The target is a DNA-binding protein from Campylobacterota, possibly a single domain of it: MENAKPINPKKEKDATRLTTSKLAAQLEMKTNELNKKLVLLGYLEKKNKNFYLTQEGKKAGGTTKSTGTRAYVLWDASMLEKLKEPMA

The starting binder was a nanobody (VHH) of 119 residues: QVQLAETGGGLVQPGGARTLSCAASESISSLNLMGWYRQAPGKPRELVAEINTRDMILYGDSLKGRFTISRDNAANTVNLQMNNLAPEDTALYYCNAYLIPRSPLFNYWGQGTQVTVSS

The two are predicted to dock like this:
């Protein structure tokens, strides 16, 4: 590591995980469509126009993050593979 | 080891209707999310409809309300009623199921059934 600033470990962890919007983009879905699918799978629940991680979602690879006044869900990259349409 | 078998495909005239059925080797009440995808030649596979065990439904954007998904627990099938079919609906239709007993997520697909809309 040649004199570069240390990489923020939280940012490095976040780079291996995907927000719901980034996950949706890689699945070629609108974020709203993916949110609805995650509710149908039982990984999210919708309350007052917001989506919250369920215990099942946490077990499946979701983590709630907070950056000051906002909270959002980060998903393990493995969630991308699980949600992709299988190629027969 | 969930096996899914699609039936109901075939040739249909424009404006016609068809019902596809997906039979599962296990009870559909234990399959957390089931649904239909389709793929036309040279196009990406796209969502048609999904239904969970609480009858919550998600439809693909391109269907314009012409398709209806339902579960038939007595027949152990998930059915797709397709109305007012047009040539752009010609595709191979696949049944899909997710099983989430705990973790990890398991995803299963049928072999597909062809729907061809032509005169």
């Amino acid at each position: 590591m040649e004199n570069a600033k240390p990489i923020n470990p939280k940012k490095e962890k976040d780079a291996t995980r995907l927000t719901t919007s980034k996950l949706a983009a890689q699945l070629e879905m609108k974020t709203n469509e993916l949110n609805k699918k995650l509710v149908l799978l039982g990984y999210l629940e919708k309350k007052n126009k917001n989506f919250y991680l369920t215990q099942e979602g946490k077990k499946a690879g979701g983590t709630t993050k907070s950056t000051g006044t906002r909270a959002y869900v980060l998903w393990d990259a493995s969630m991308l593979e699980k949600l992709k349409e299988p190629m027969a | 080891q969930v096996q899914l078998a699609e039936t109901g495909g075939g040739l249909v005239q424009p404006g016609g209707a068809r019902t596809l059925s997906c039979a599962a080797s296990e009870s559909i009440s234990s399959l957390n999310l089931m649904g239909w995808y389709r793929q036309a030649p040279g196009k990406p596979r796209e969502l048609v409809a999904e239904i969970n065990t609480r009858d919550m439904i998600l439809y693909g954007d391109s269907l314009k309300g012409r398709f209806t998904i339902s579960r038939d627990n007595a027949a152990n099938t998930v059915n797709l009623q397709m109305n007012n079919l047009a040539p752009e609906d010609t595709a191979l239709y696949y049944c899909n199921a997710y099983l989430i007993p705990r973790s990890p997520l398991f995803n299963y697909w049928g072999q597909g059934t062809q729907v061809t809309v032509s005169s």

All structures and binding effects described here were computed, and none was measured. Residues are numbered sequentially along each chain, not by an antibody scheme.

The site was a target helix bearing Glu33, Lys36, Lys37, Leu40 and Leu41, flanked by Lys30 and Tyr43, together with a stretch from Lys82 to Pro86. In the starting model, the binder's three variable loops (CDR1, CDR2 and CDR3) gathered around the helix, while its framework reached target Lys30, Lys37, Glu85 and Pro86. Each variant was made from, and compared with, the best design so far, called the parent.

## Variant 1: Y98E and I100S

In CDR3, binder Tyr98 lay against target Lys37 and Leu41, and binder Ile100 against target Leu41 and Tyr43. Scoring Y98E with I100S suggested poorer binding to the target. The variant could not be placed reliably. Trading large side chains for smaller polar ones probably uncovered hydrophobic surface, though neither mutation could be singled out. Both were dropped.

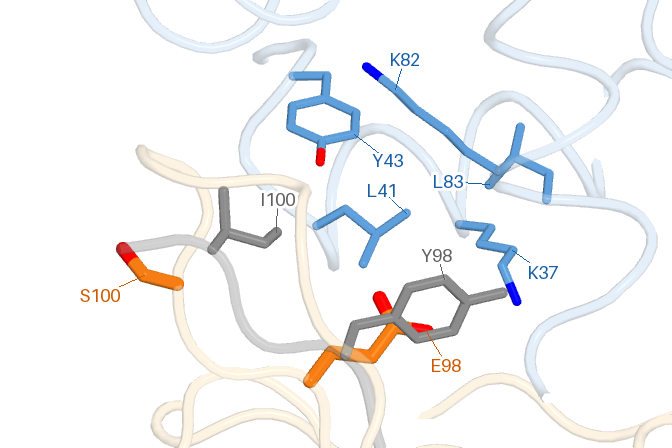
Y98E and I100S near target Lys37, Leu41 and Tyr43, with old side chains in gray, new ones in orange and target residues in blue. Throughout, dashed lines are the polar contacts of just the one model drawn; a bond that most other predictions lack is treated as absent in the text.

## Variant 2: P101I

Binder Pro101, in CDR3, had no lasting contact with the target. For the P101I variant, the predicted affinity improved greatly. Ile101 made no lasting contact either, and binder Ile100 lost touch with target Leu41, so the mutated residue's contacts did not explain the gain. Removing proline's backbone constraint may have let the loop settle more favorably. This variant became the parent.

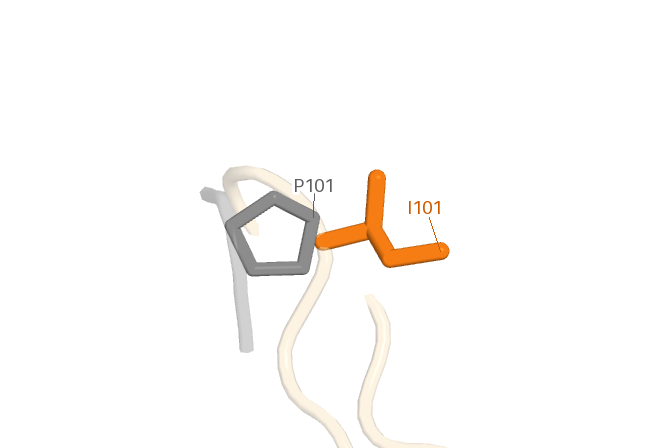
P101I, with no target residue close enough to draw.

## Variant 3: N52W and I57L

In CDR2, binder Asn52 rested on target Leu40 and hydrogen-bonded to its backbone, while binder Ile57 only grazed it. Following N52W and I57L, the modelled complex was far less stable. No dependable pose emerged. Tryptophan may have been too bulky to reproduce asparagine's bond, but I57L could also have contributed. The parent stayed.

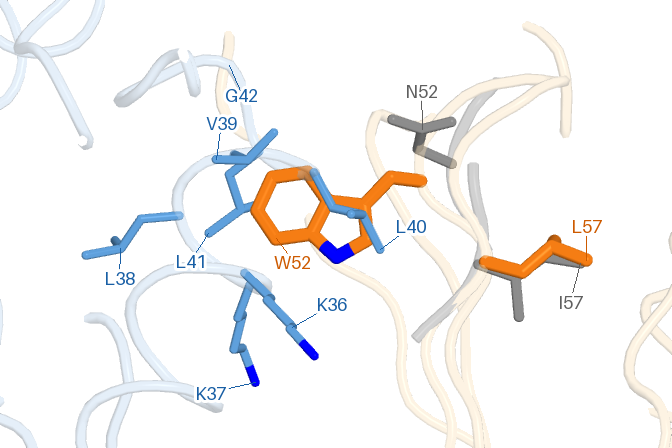
N52W and I57L laid onto the parent's pose, beside target Lys36 through Gly42.

## Variant 4: Y98E

In this parent, binder Tyr98 contacted target Lys37, Leu41 and Leu83, hydrogen-bonding to Lys37 and the Leu83 backbone. Following Y98E alone, the complex showed severely impaired predicted binding. Its geometry was uncertain. Glutamate might have paired with the lysine, but charge apparently could not replace a ring that spanned both parts of the site. Tyrosine was retained.

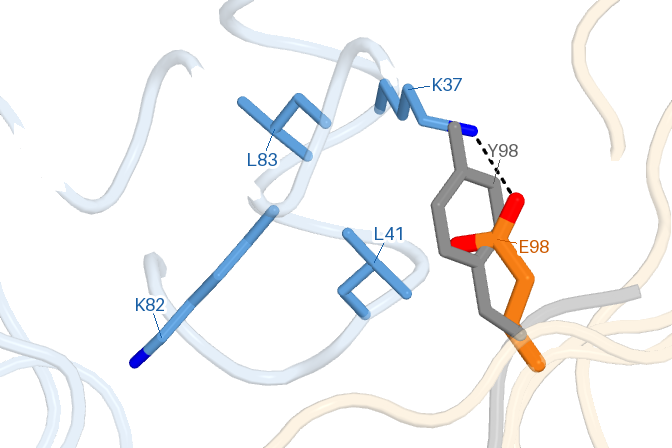
Y98E among target Lys37, Leu41, Lys82 and Leu83.

## Variant 5: L58E

Binder Leu58, in CDR2, leaned on target Lys36 and Lys37. Scoring L58E suggested essentially unchanged binding. Glu58 touched target Lys36 and Leu40, and binder Glu50 also reached Leu40, while binder Leu33 and Tyr98 let go of target Lys37. Gains and losses may have cancelled, and the mutation was not kept.

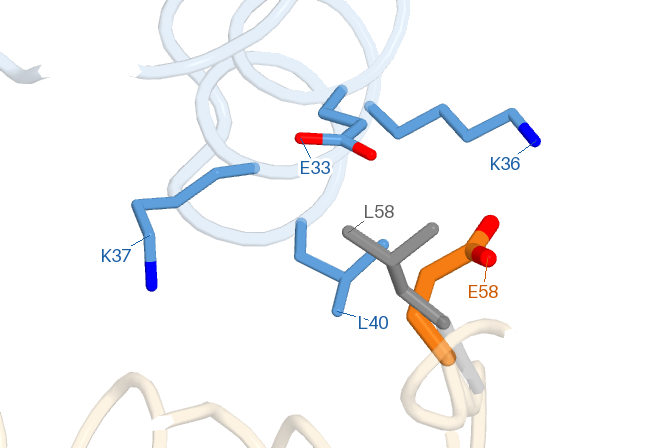
L58E beside target Glu33, Lys36, Lys37 and Leu40.

## Variant 6: N52D

The mutation put an acid in place of binder Asn52, which was hydrogen-bonded to the backbone of target Leu40. For the N52D variant, the computed affinity declined. Asp52 only brushed Leu40, binder Met56 lost that leucine, and binder Ser103 lost its bond to the target Lys59 backbone, although binder Asn107 gained one to the target Lys82 backbone. Aspartate cannot donate a hydrogen bond to a carbonyl, which likely mattered. The parent stood.

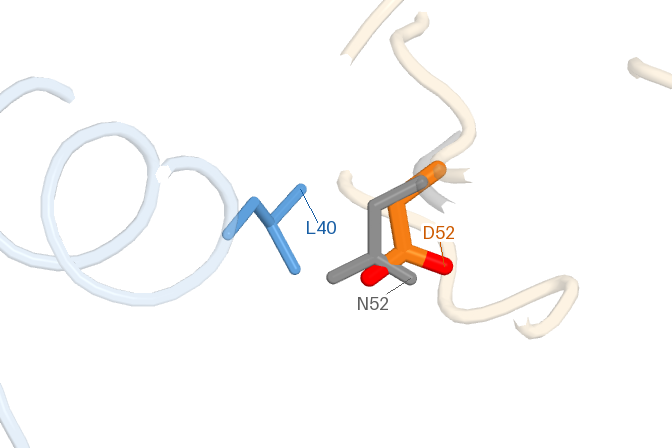
N52D next to target Leu40.

## Variant 7: R54K

Binder Arg54, in CDR2, made no persistent target contact. Following R54K, the complex was predicted to be about equally stable. Lys54 also stayed clear of the target, so a swap that preserved the charge presumably had little to disturb. It was not carried forward.

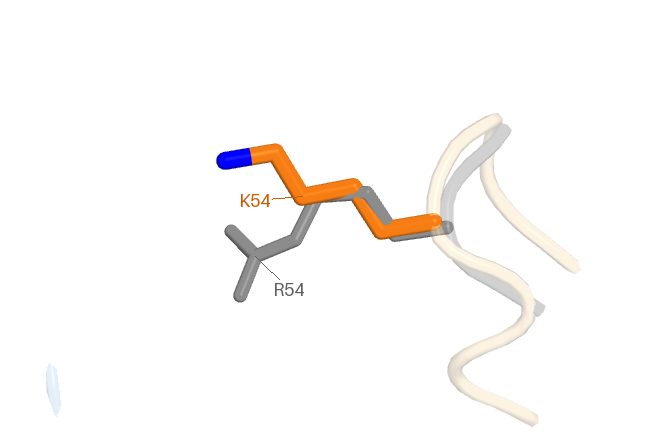
R54K, with no target residue within drawing range.

## Variant 8: L58E and L105I

Binder Leu58 sat against target Lys36 and Lys37, and binder Leu105, in CDR3, against target Lys82. Following L58E and L105I, the modelled complex showed impaired binding. Glu58 formed a salt bridge with target Lys36 and Ile105 added contact with target Tyr43, but binder Tyr98 lost its hydrogen bonds to target Lys37 and Leu83. Since L58E alone had been neutral, isoleucine's different branching, or the combination, was the likely cause. Neither was kept.

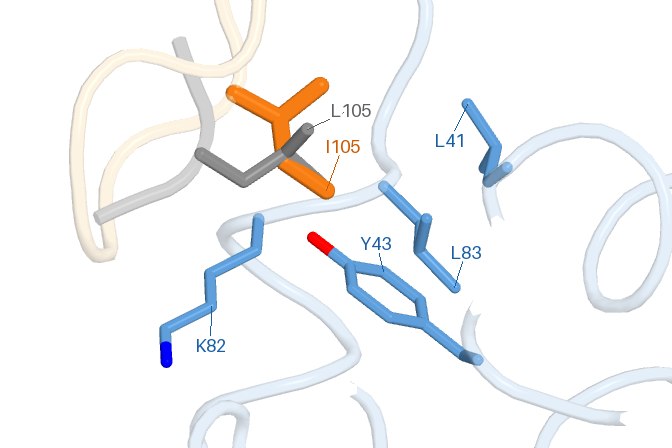
L105I among target Leu41, Tyr43, Lys82 and Leu83.

## Variant 9: R54D and R102P

Binder Arg54 had no regular target partner, and binder Arg102, in CDR3, skimmed target Glu56. Scoring R54D with R102P suggested poorer binding. Neither new residue engaged the target, and binder Tyr98 and Ser103 lost their bonds to the backbone of target Leu83 and Lys59, respectively. Proline may have distorted CDR3, or the lost positive charge may have mattered. The pair was discarded.

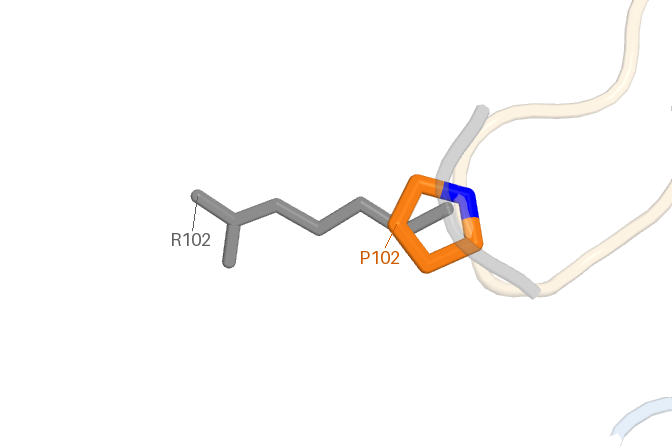
R102P, with no target residue near enough to show.

## Variant 10: M56F and L105D

Binder Met56, in CDR2, covered target Leu40, and binder Leu105 touched target Lys82. For the variant with M56F and L105D, the expected affinity fell sharply. No trustworthy arrangement was found. Aspartate may have been costly to bury near the target's leucines, or phenylalanine may have crowded Leu40. The parent was unchanged.

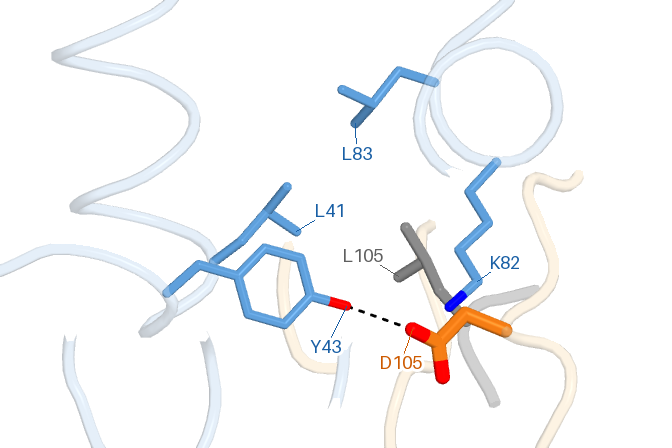
L105D near target Leu41, Tyr43, Lys82 and Leu83.

## Variant 11: N32R and L99R

Binder Asn32, in CDR1, scarcely reached target Leu40, and binder Leu99, in CDR3, had no consistent contact. Following N32R and L99R, the computed complex was more stable. Arg32 lay along target Leu41, hydrogen-bonded to its backbone and formed a salt bridge with target Glu56, whereas Arg99 found no steady partner. The long reach of Arg32 seemed the likelier explanation, although it was not tested alone. Both mutations entered the parent.

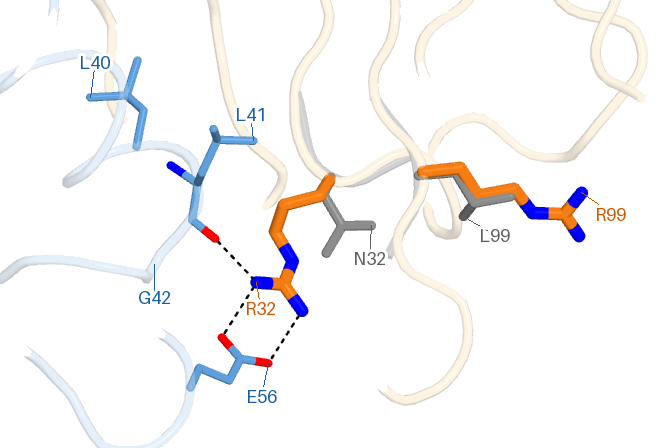
N32R and L99R with target Leu40, Leu41, Gly42 and Glu56.

## Variant 12: E50K and N52M

In CDR2, binder Glu50 formed a salt bridge with target Lys37, and binder Asn52 bonded to the target Leu40 backbone. Following E50K and N52M, predicted binding was greatly impaired. The binder had no well-defined placement. Lys50 probably repelled the target lysine, and methionine lacks asparagine's hydrogen-bond donor, but their shares could not be separated. Both were rejected.

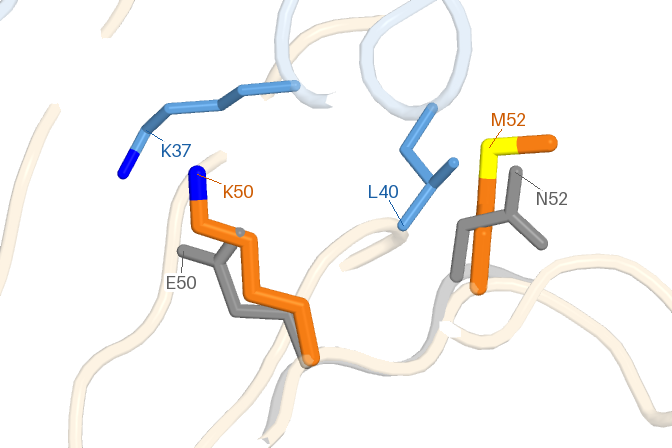
E50K and N52M laid onto the parent's pose, near target Lys37 and Leu40.

## Variant 13: R32L and I100T

Binder Arg32 engaged target Leu41 and Glu56, and binder Ile100 rested on target Tyr43. Scoring R32L with I100T suggested much poorer binding. Leu32 still touched Leu41 but made neither the hydrogen bond nor the salt bridge, and Thr100 came away from Tyr43. Binder Ser103 also lost its bond to target Lys59. Polar and hydrophobic losses may both have counted, and the parent stayed.

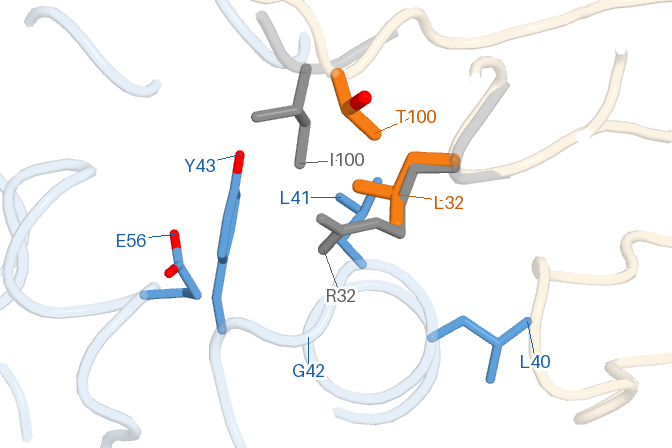
R32L and I100T near target Leu41, Tyr43 and Glu56.

## Variant 14: Y98D and S103L

Binder Tyr98 hydrogen-bonded to target Lys37 and contacted target Leu41 and Leu83, while binder Ser103, also in CDR3, bonded to the target Lys59 backbone. For the variant with Y98D and S103L, the predicted affinity declined steeply. The pose was too uncertain to read. The result echoed Y98E, though losing serine's hydroxyl could have added to it. Neither mutation was retained.

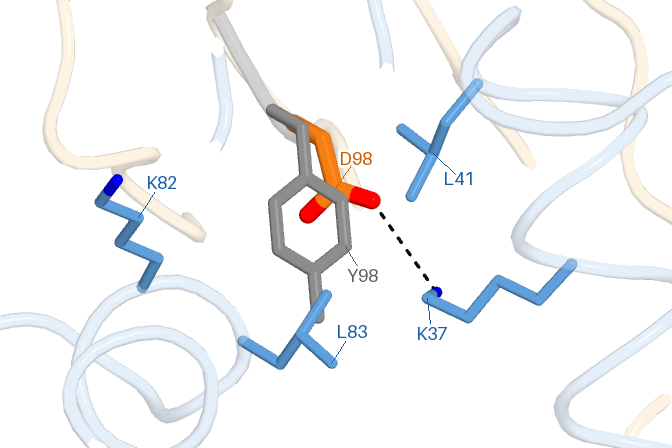
Y98D among target Lys37, Leu41, Lys82 and Leu83.

## Variant 15: N107Y

Binder Asn107, late in CDR3, hydrogen-bonded to the backbone of target Lys84. Following N107Y, the modelled complex was less stable. Tyr107 kept that bond and added contact with target Pro86, but binder Tyr98 parted from target Leu83. The new ring may have gained a peripheral contact at the cost of a more valuable one. Asparagine was kept.

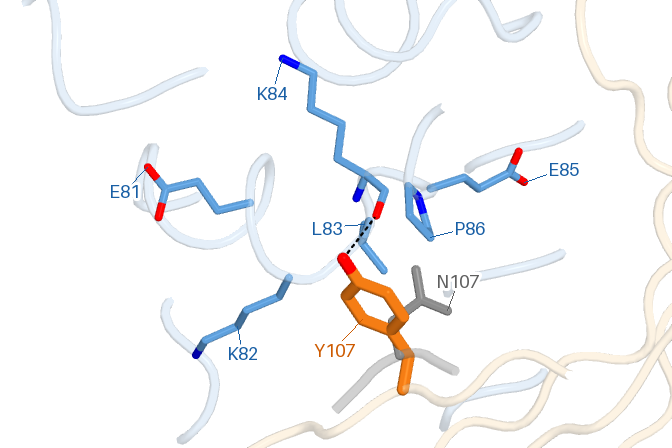
N107Y beside target Glu81 through Pro86.

## Variant 16: L105R

Binder Leu105 lay against target Lys82. Following L105R, the complex showed strongly impaired computed binding. Arg105 held no stable contact and the binder shifted. Binder Phe106 now met Lys82, binder Ile100 left target Tyr43, and binder Asp61 approached the like-charged target Glu33. A positive charge probably fitted poorly beside a lysine and hydrophobic surface. The mutation was dropped.

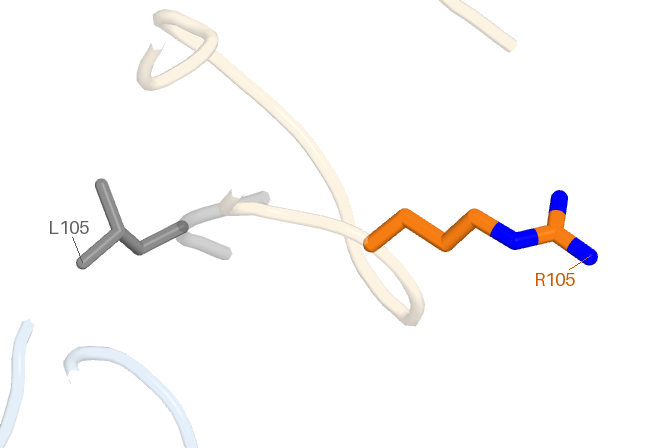
L105R with the parent laid onto the new pose, and no target residue close enough to draw.

## Variant 17: L33Q

Binder Leu33, in CDR1, nestled against target Lys37, Leu40 and Leu41. Scoring L33Q suggested poorer binding. Gln33 lost Lys37 but kept the leucines and hydrogen-bonded to the Leu41 backbone, and binder Glu50 and Asp61 gained contacts. Burying a polar amide against leucines may have cost more than these additions repaid. The parent stood.

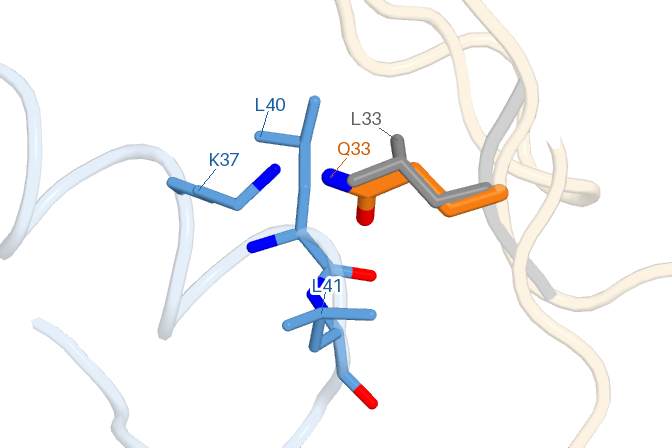
L33Q against target Lys37, Leu40 and Leu41.

## Variant 18: L58F and P104I

Binder Leu58 contacted target Lys36 and Lys37, while binder Pro104, in CDR3, had no settled partner. For the variant with L58F and P104I, the predicted affinity improved. Phe58 lay on target Glu33 and Lys36, and Ile104 grazed target Lys82. Binder Leu105 gained target Leu41 and Leu83, although binder Tyr98 and Ser103 lost hydrogen bonds. The broader ring, a reseated CDR3 or both may have helped. Both mutations were kept.

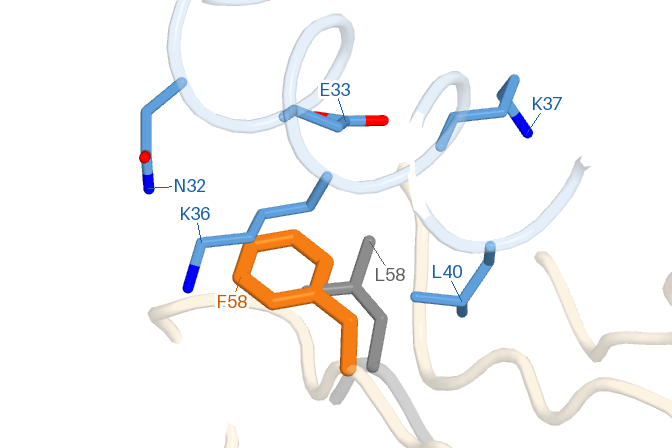
L58F beside target Glu33, Lys36, Lys37 and Leu40.

## The best design

Variant 18 was the best overall, carrying N32R, L58F, L99R, P101I and P104I. Its interface was modelled with confidence, and it was predicted to bind far better than the start.

Its sequence was: QVQLAETGGGLVQPGGARTLSCAASESISSLRLMGWYRQAPGKPRELVAEINTRDMIFYGDSLKGRFTISRDNAANTVNLQMNNLAPEDTALYYCNAYRIIRSILFNYWGQGTQVTVSS

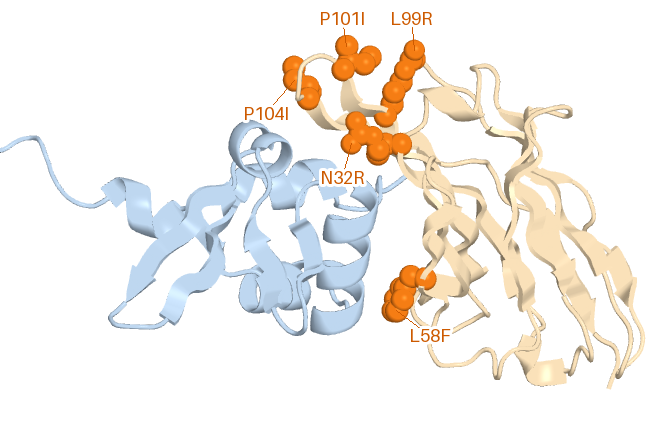
The whole final complex, with the target in pale blue, the binder in pale orange and side chains that differ from the start as orange spheres.

## What this target wants

The predictions favored hydrophobic cover over target Leu40, Leu41, Tyr43 and Leu83. On the binder, that meant tyrosine at 98 and leucines at 33 and 105, each supported by a single mutation. Binder Met56 and Ile100 completed the cover, and Phe58 extended it along the helix, though these were changed only in pairs.

Around that patch, the models favored well-placed polar groups: an amide at binder 52 for the target Leu40 backbone, and compact asparagine over tyrosine at binder 107. Paired mutations also pointed to arginine at binder 32 for target Glu56 and an acid at binder 50 for target Lys37. Framework residues Tyr37, Arg45, Asp61 and Trp109 also met the target but went untested. In CDR3, isoleucine was preferred to proline at 101, and possibly at 104.

The predictions argued against acids at binder 52 or 98, a charge at 105 and a polar replacement at 33. An added hydrogen bond or salt bridge did not by itself improve computed binding, so they favored preserving the fit around the target's leucines and adding polar contacts at its edge.